# A nanobody against a thioredoxin domain, side chain by side chain

The target was a thioredoxin domain-containing protein from Gammaproteobacteria, possibly just one domain of the full protein. The site was a largely polar patch where loops meet helices and strands. Every structure here is a computer model of target and binder together, and every outcome is a prediction rather than a measurement.

Target sequence: MTQQAKVGQPLPNVTVKTLDNQTVQLGQQDSANWQLVVVYRGLHCPICKTYLSQIEEMKSEFDEMNVDVLAISTDPEVKAKKFRDDNGLSMTIGYDLSISDARALGLFISDPLSSAETDQPFAEPGTYLIRPDRKLHIMDVSNAPFSRPDLKMLKSGIAFVQKKDYPIRGES

Starting nanobody: QVQLVESGGGLVQPGGRLRLSCAASGFDFSLYNMQWYRQSPGTERELVAAISQQGRFTDYGDSVKGRFTISRDNAKTTVYLEMNSLKPEDTATYYCSARRGKRNYWGRGTQVTVSS

Residues are numbered sequentially along each chain, not by an antibody scheme. On the target, the site took in a loop from Q29 to N33, the acidic helix residues D63 and E64 with N66 just beyond, a surface formed by W34, R131, P132 and D133, and the stretch from Q162 to D165. Each mutant was made from, and compared with, the best design so far, called the working design.

## CDR2 and its neighbor in CDR3

As a variant of the starting design, A50S+K102H was predicted to be a much weaker binder. The binder's A50 had only grazed the target's S31 and A32, while its K102 sat near a like charge, the target's K59. Easing that repulsion might seem helpful, but the mutant had no reliable docked position, and the effects of the two changes could not be separated.

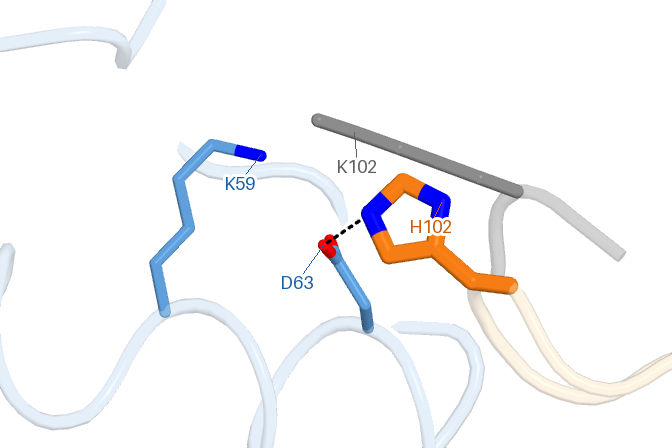
K102H near the target's K59 and D63, with the old side chain in gray, the new one in orange and target residues in blue. Here and below, any dashes link polar atoms that lie close in one sampled model; only those that persist from model to model count as bonds in the text.

F57V likely made the binder far looser. F57, in CDR2, had rested against the target's W34, R131, P132 and D133, and with valine the model no longer settled on a binding mode. A short, branched side chain probably could not cover the surface that a flat ring did.

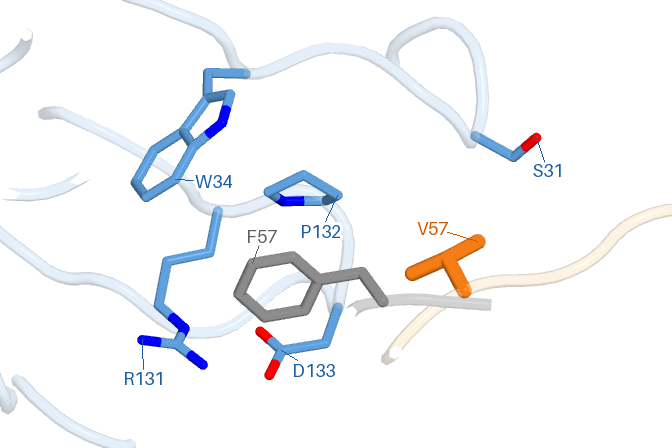
F57V with the target's S31, W34, R131, P132 and D133.

With R56S, predicted binding fell sharply. The binder's R56 had lain against the target's D165, and the serine mutant could not be placed with confidence. Serine gives up both the reach and the positive charge that suit an acidic neighbor, and either loss may have mattered.

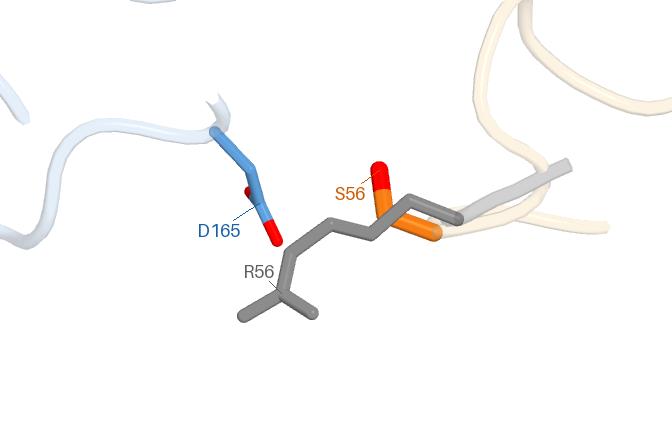
R56S beside the target's D165.

With S52W+F57V in place, the modeled target was engaged far worse than by the working design. The binder's S52 had just brushed the target's A32, and a large ring there did not make up for losing the one at 57: the docking remained uncertain. Since F57V had fared badly alone, this said little about tryptophan at 52.

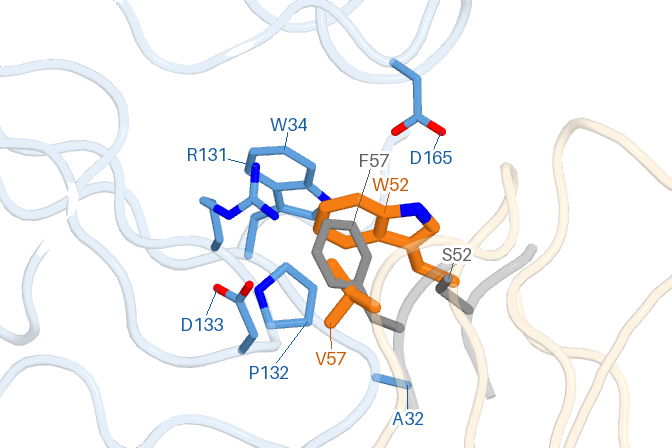
S52W+F57V with the target's A32, W34, R131, P132, D133 and D165.

## Along the acidic helix and the adjoining loops

Introducing F57W+R100I gave much looser predicted binding. R100, in CDR3, had leaned on the target's E64, formed a salt bridge with it and hydrogen-bonded to its backbone. Isoleucine's side chain can make neither polar interaction, and tryptophan may have fitted poorly where F57 lay. With no dependable model of the complex, neither change could be singled out.

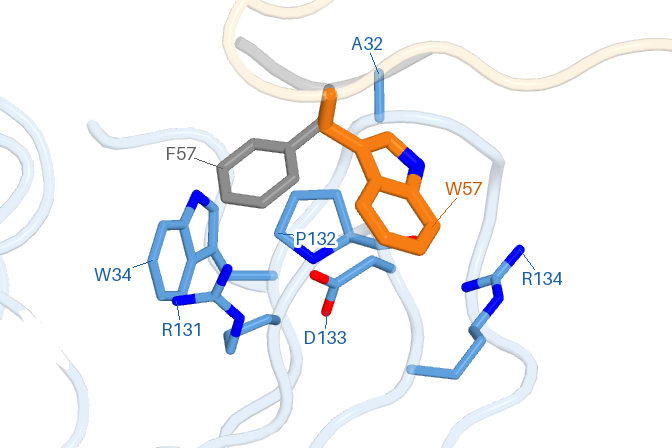
F57W, laid onto the earlier design's pose, with the target's A32, W34, R131, P132, D133 and R134.

R100H alone was also computed to be a far weaker binder than the working design, and its placement was unresolved. Histidine is shorter than arginine and mostly uncharged at neutral pH, so it probably could not hold the target's E64 by side chain and backbone at once.

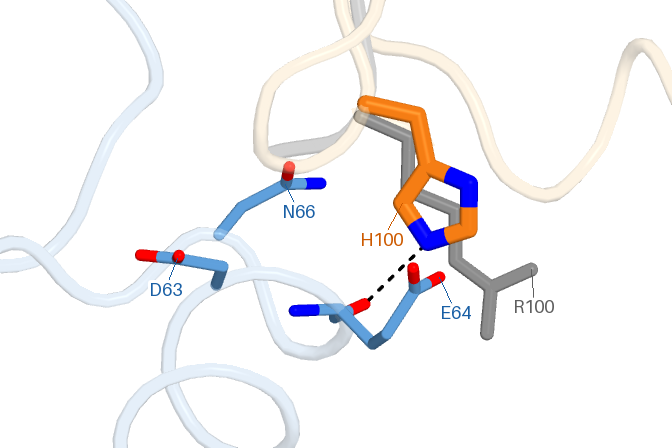
R100H with the target's D63, E64 and N66.

N33R likely loosened binding a great deal. The binder's N33, in CDR1, had nestled against the target's A32, hydrogen-bonding to that residue's backbone and to the target's own N33. No convincing complex emerged with arginine, which may be too long for a spot that suited a compact amide.

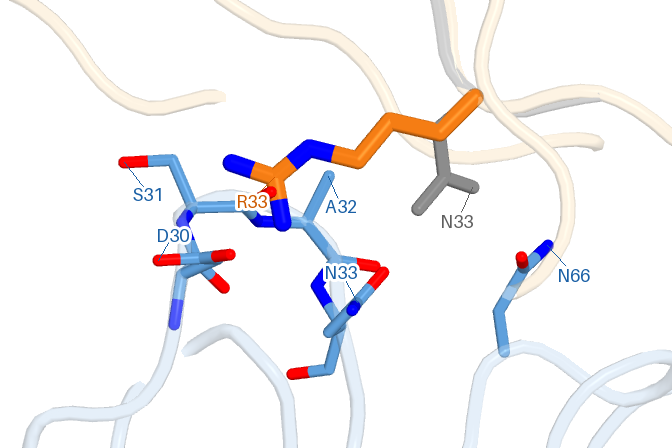
The binder's N33R, laid onto the earlier design's pose, with the target's D30, S31, A32, N33 and N66.

Predicted binding dropped steeply with S52D, and the nanobody had no clear position on the target. The original serine's faint contact with the target's A32 does not explain so large an effect. One possibility is that a charge was poorly tolerated so close to the interface.

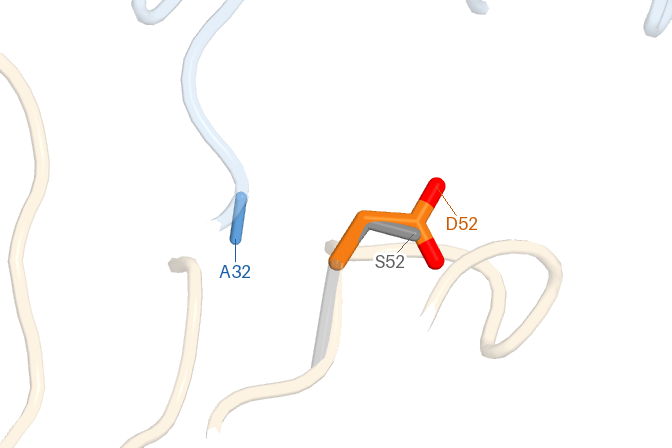
S52D, laid onto the earlier design's pose, near the target's A32.

With R56M+F57S, the target was predicted to be held much less well, in no well-defined orientation. Methionine kept a long side chain at the binder's position 56 but offered no charge to the target's D165. Serine removed the ring that had covered the target's W34 and its neighbors. Either could account for the result.

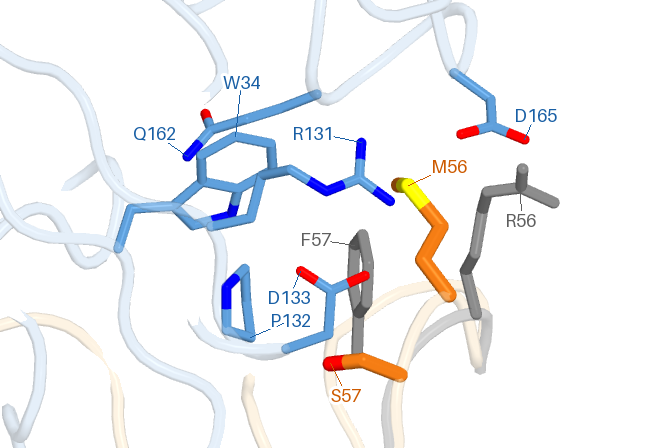
R56M+F57S, laid onto the earlier design's pose, with the target's W34, R131, P132, D133, Q162 and D165.

Introducing F57L led to far looser computed binding, again without a trustworthy docked structure. Leucine is hydrophobic and larger than valine, yet it did not substitute for phenylalanine. That suggested the surface around the target's W34 and P132 needed a flat ring, and that hydrophobicity alone was insufficient.

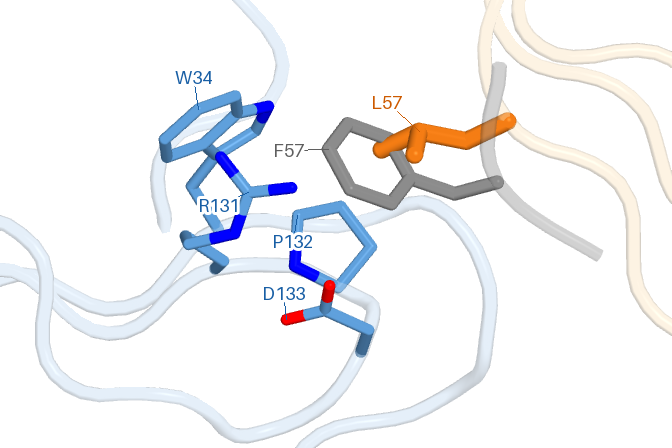
F57L with the target's W34, R131, P132 and D133.

The N33D+R99F mutant was predicted to be a much weaker binder and could not be docked reliably. Aspartate resembles the binder's N33 in shape, but lacks its side-chain hydrogen-bond donor and brings a negative charge toward the target's D30. Phenylalanine removed the partner for D30, which had formed a salt bridge with the binder's R99. Their separate costs were unknown.

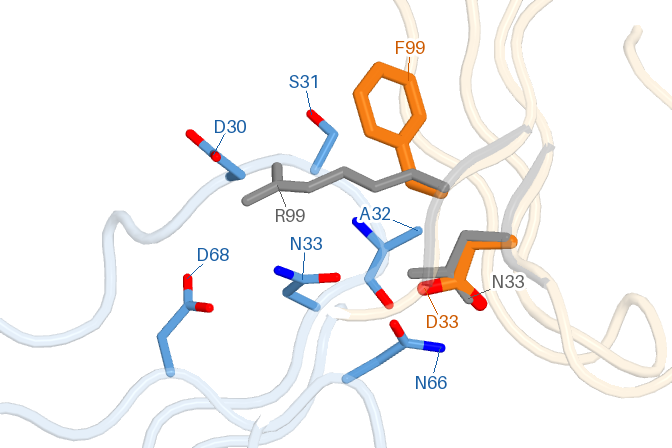
N33D+R99F, laid onto the earlier design's pose, with the target's D30, S31, A32, N33, N66 and D68.

R100N likely made the binder far looser, leaving its binding mode uncertain. Asparagine can donate hydrogen bonds, but it is short and neutral. Together with the histidine result, this suggested that the target's E64 called for arginine's length and charge. The starting sequence was still the working design.

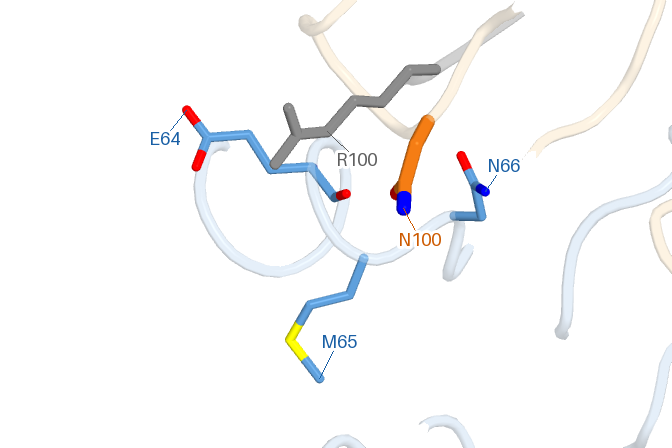
R100N with the target's E64, M65 and N66.

## The Q162 helix and the CDR2 loop

With Q54F, predicted binding went up. Q54, in CDR2, had made no lasting contact, whereas phenylalanine settled against the target's Q162 and K163. Both are polar residues, but their side chains have hydrocarbon stems on which a ring can lie, and this added packing plausibly drove the gain. Elsewhere, the binder's Q53 gained a hydrogen bond to the target's N66, and its D59 lost a salt bridge to the target's R134. Q54F was carried into the working design.

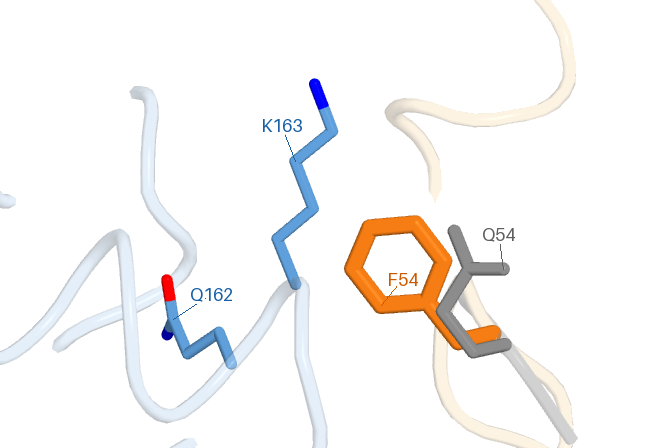
Q54F with the target's Q162 and K163.

With F54V in place, the target was engaged far worse in the model than by the new working design. Valine made no consistent contact, apparently falling short of the target's Q162 and K163. Hydrogen bonds also disappeared from the binder's L31 backbone and Q53 to the target's N66, and from its R56 to the target's K163 backbone. The ring may therefore have steadied the surrounding interface too.

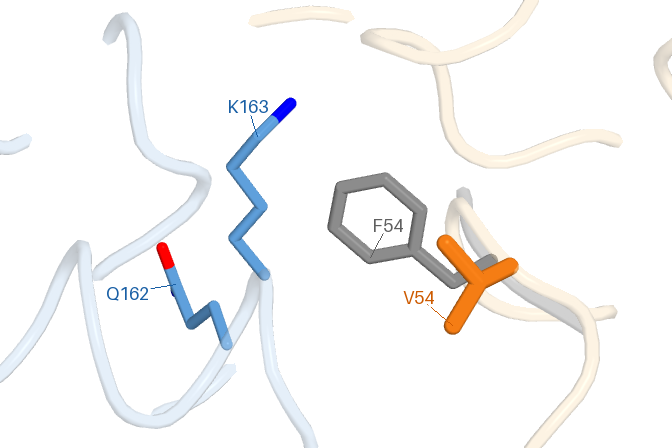
F54V with the target's Q162 and K163.

## The CDR3 backbone and the flanks of CDR2

Introducing S52D+G101D produced much looser predicted binding and no credible docked arrangement. The binder's G101 had used its backbone to hydrogen-bond with the target's D63 backbone and with N66. Aspartate could crowd that close approach and repel the acidic helix. However, S52D had already done badly alone in the starting design, so the cost of G101D remained open.

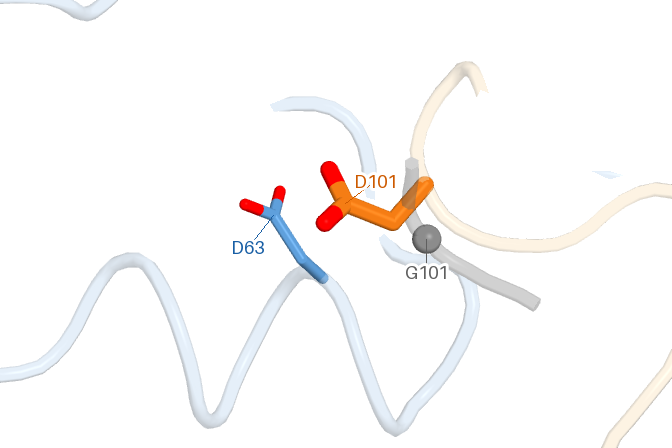
G101D beside the target's D63.

As a variant of the working design, D59S+R100I was expected to bind far more weakly, and its position on the target was unclear. The binder's D59 had touched and hydrogen-bonded to the target's S31, which a shorter serine might not reach. Losing R100's hold on the target's E64 fitted the earlier results at that position, though this pair did not isolate it.

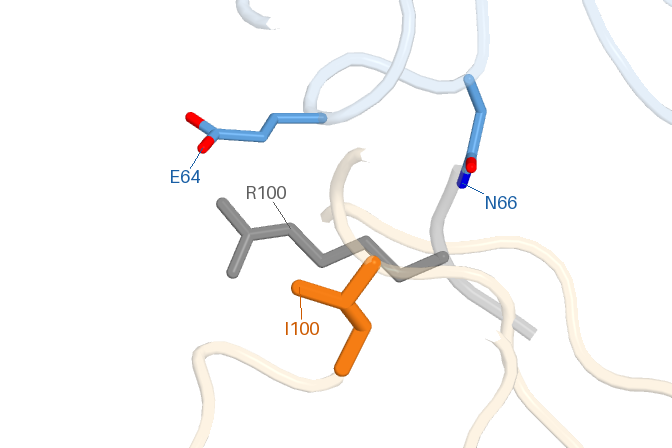
R100I with the target's E64 and N66.

F57Y+D59W likely made the binder tighter than the working design. Tyrosine preserved the ring's packing against the target's W34, R131, P132 and D133 and added a hydrogen bond to R131. Tryptophan traded D59's hydrogen bond with the target's S31 for one with the Q29 backbone, and spread across D30 and S31. It also removed a negative charge near D30.

Beyond those positions, the binder's N33 now packed against the target's N66, while its Q53 lost the hydrogen bond there. Both new side chains looked useful, but neither was tried alone, so the credit belonged to the pair. Both joined the working design.

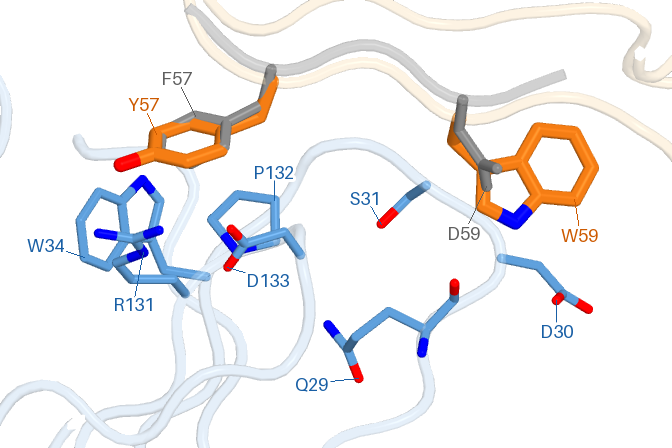
F57Y+D59W with the target's Q29, D30, S31, W34, R131, P132 and D133.

With R56Y, predicted binding went down. In the working design, R56 had hydrogen-bonded to the backbones of the target's Q162 and K163, and both packed against D165 and formed a salt bridge with it. Tyrosine lay against K164 and D165 but made none of those polar links. Next door, the binder's Y57 gained a hydrogen bond to the target's D165 while losing its bond to R131 and its contact with D133. Packing apparently could not replace arginine's charge and hydrogen bonds, and R56 stayed.

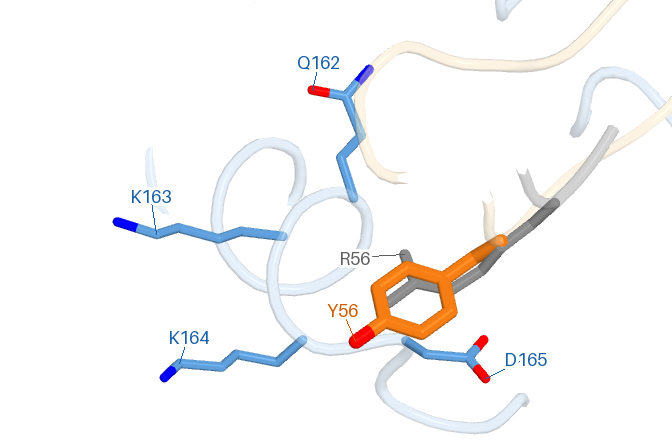
R56Y with the target's Q162, K163, K164 and D165.

## The whole interface

The best design overall was the starting nanobody with Q54F+F57Y+D59W. It was predicted to bind far better than the start, and its interface was modeled with confidence.

Final nanobody: QVQLVESGGGLVQPGGRLRLSCAASGFDFSLYNMQWYRQSPGTERELVAAISQFGRYTWYGDSVKGRFTISRDNAKTTVYLEMNSLKPEDTATYYCSARRGKRNYWGRGTQVTVSS

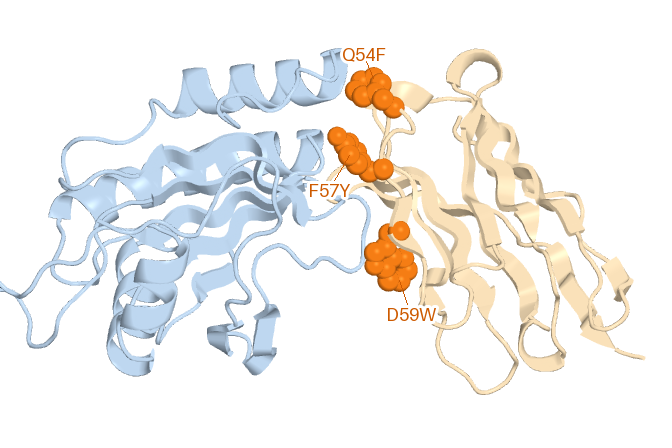
The final complex, with the target in pale blue, the binder in pale orange and the side chains that differ from the start as orange spheres.

The predictions favored aromatic rings in CDR2: phenylalanine at 54 against the target's Q162 and K163, a six-membered ring at 57 over its W34, R131, P132 and D133, and tryptophan at 59 along its Q29 to S31 loop. The last was supported only in combination with tyrosine at 57.

They also favored long, positive side chains facing the target's acids, with the binder's R56 at D165 and its R100 at E64, where the binder's R103 also formed a salt bridge in the final model. Compact residues completed the interface. The binder's N33 hydrogen-bonded to the target's A32 backbone, N33 and N66, and its G101 lay backbone to backbone with the target's D63, although the need for glycine was never tested alone.

The changes to avoid, by these predictions, were small or aliphatic replacements for the rings at 54 and 57, neutral replacements for the arginines at 56 and 100, arginine at 33 and aspartate at 52.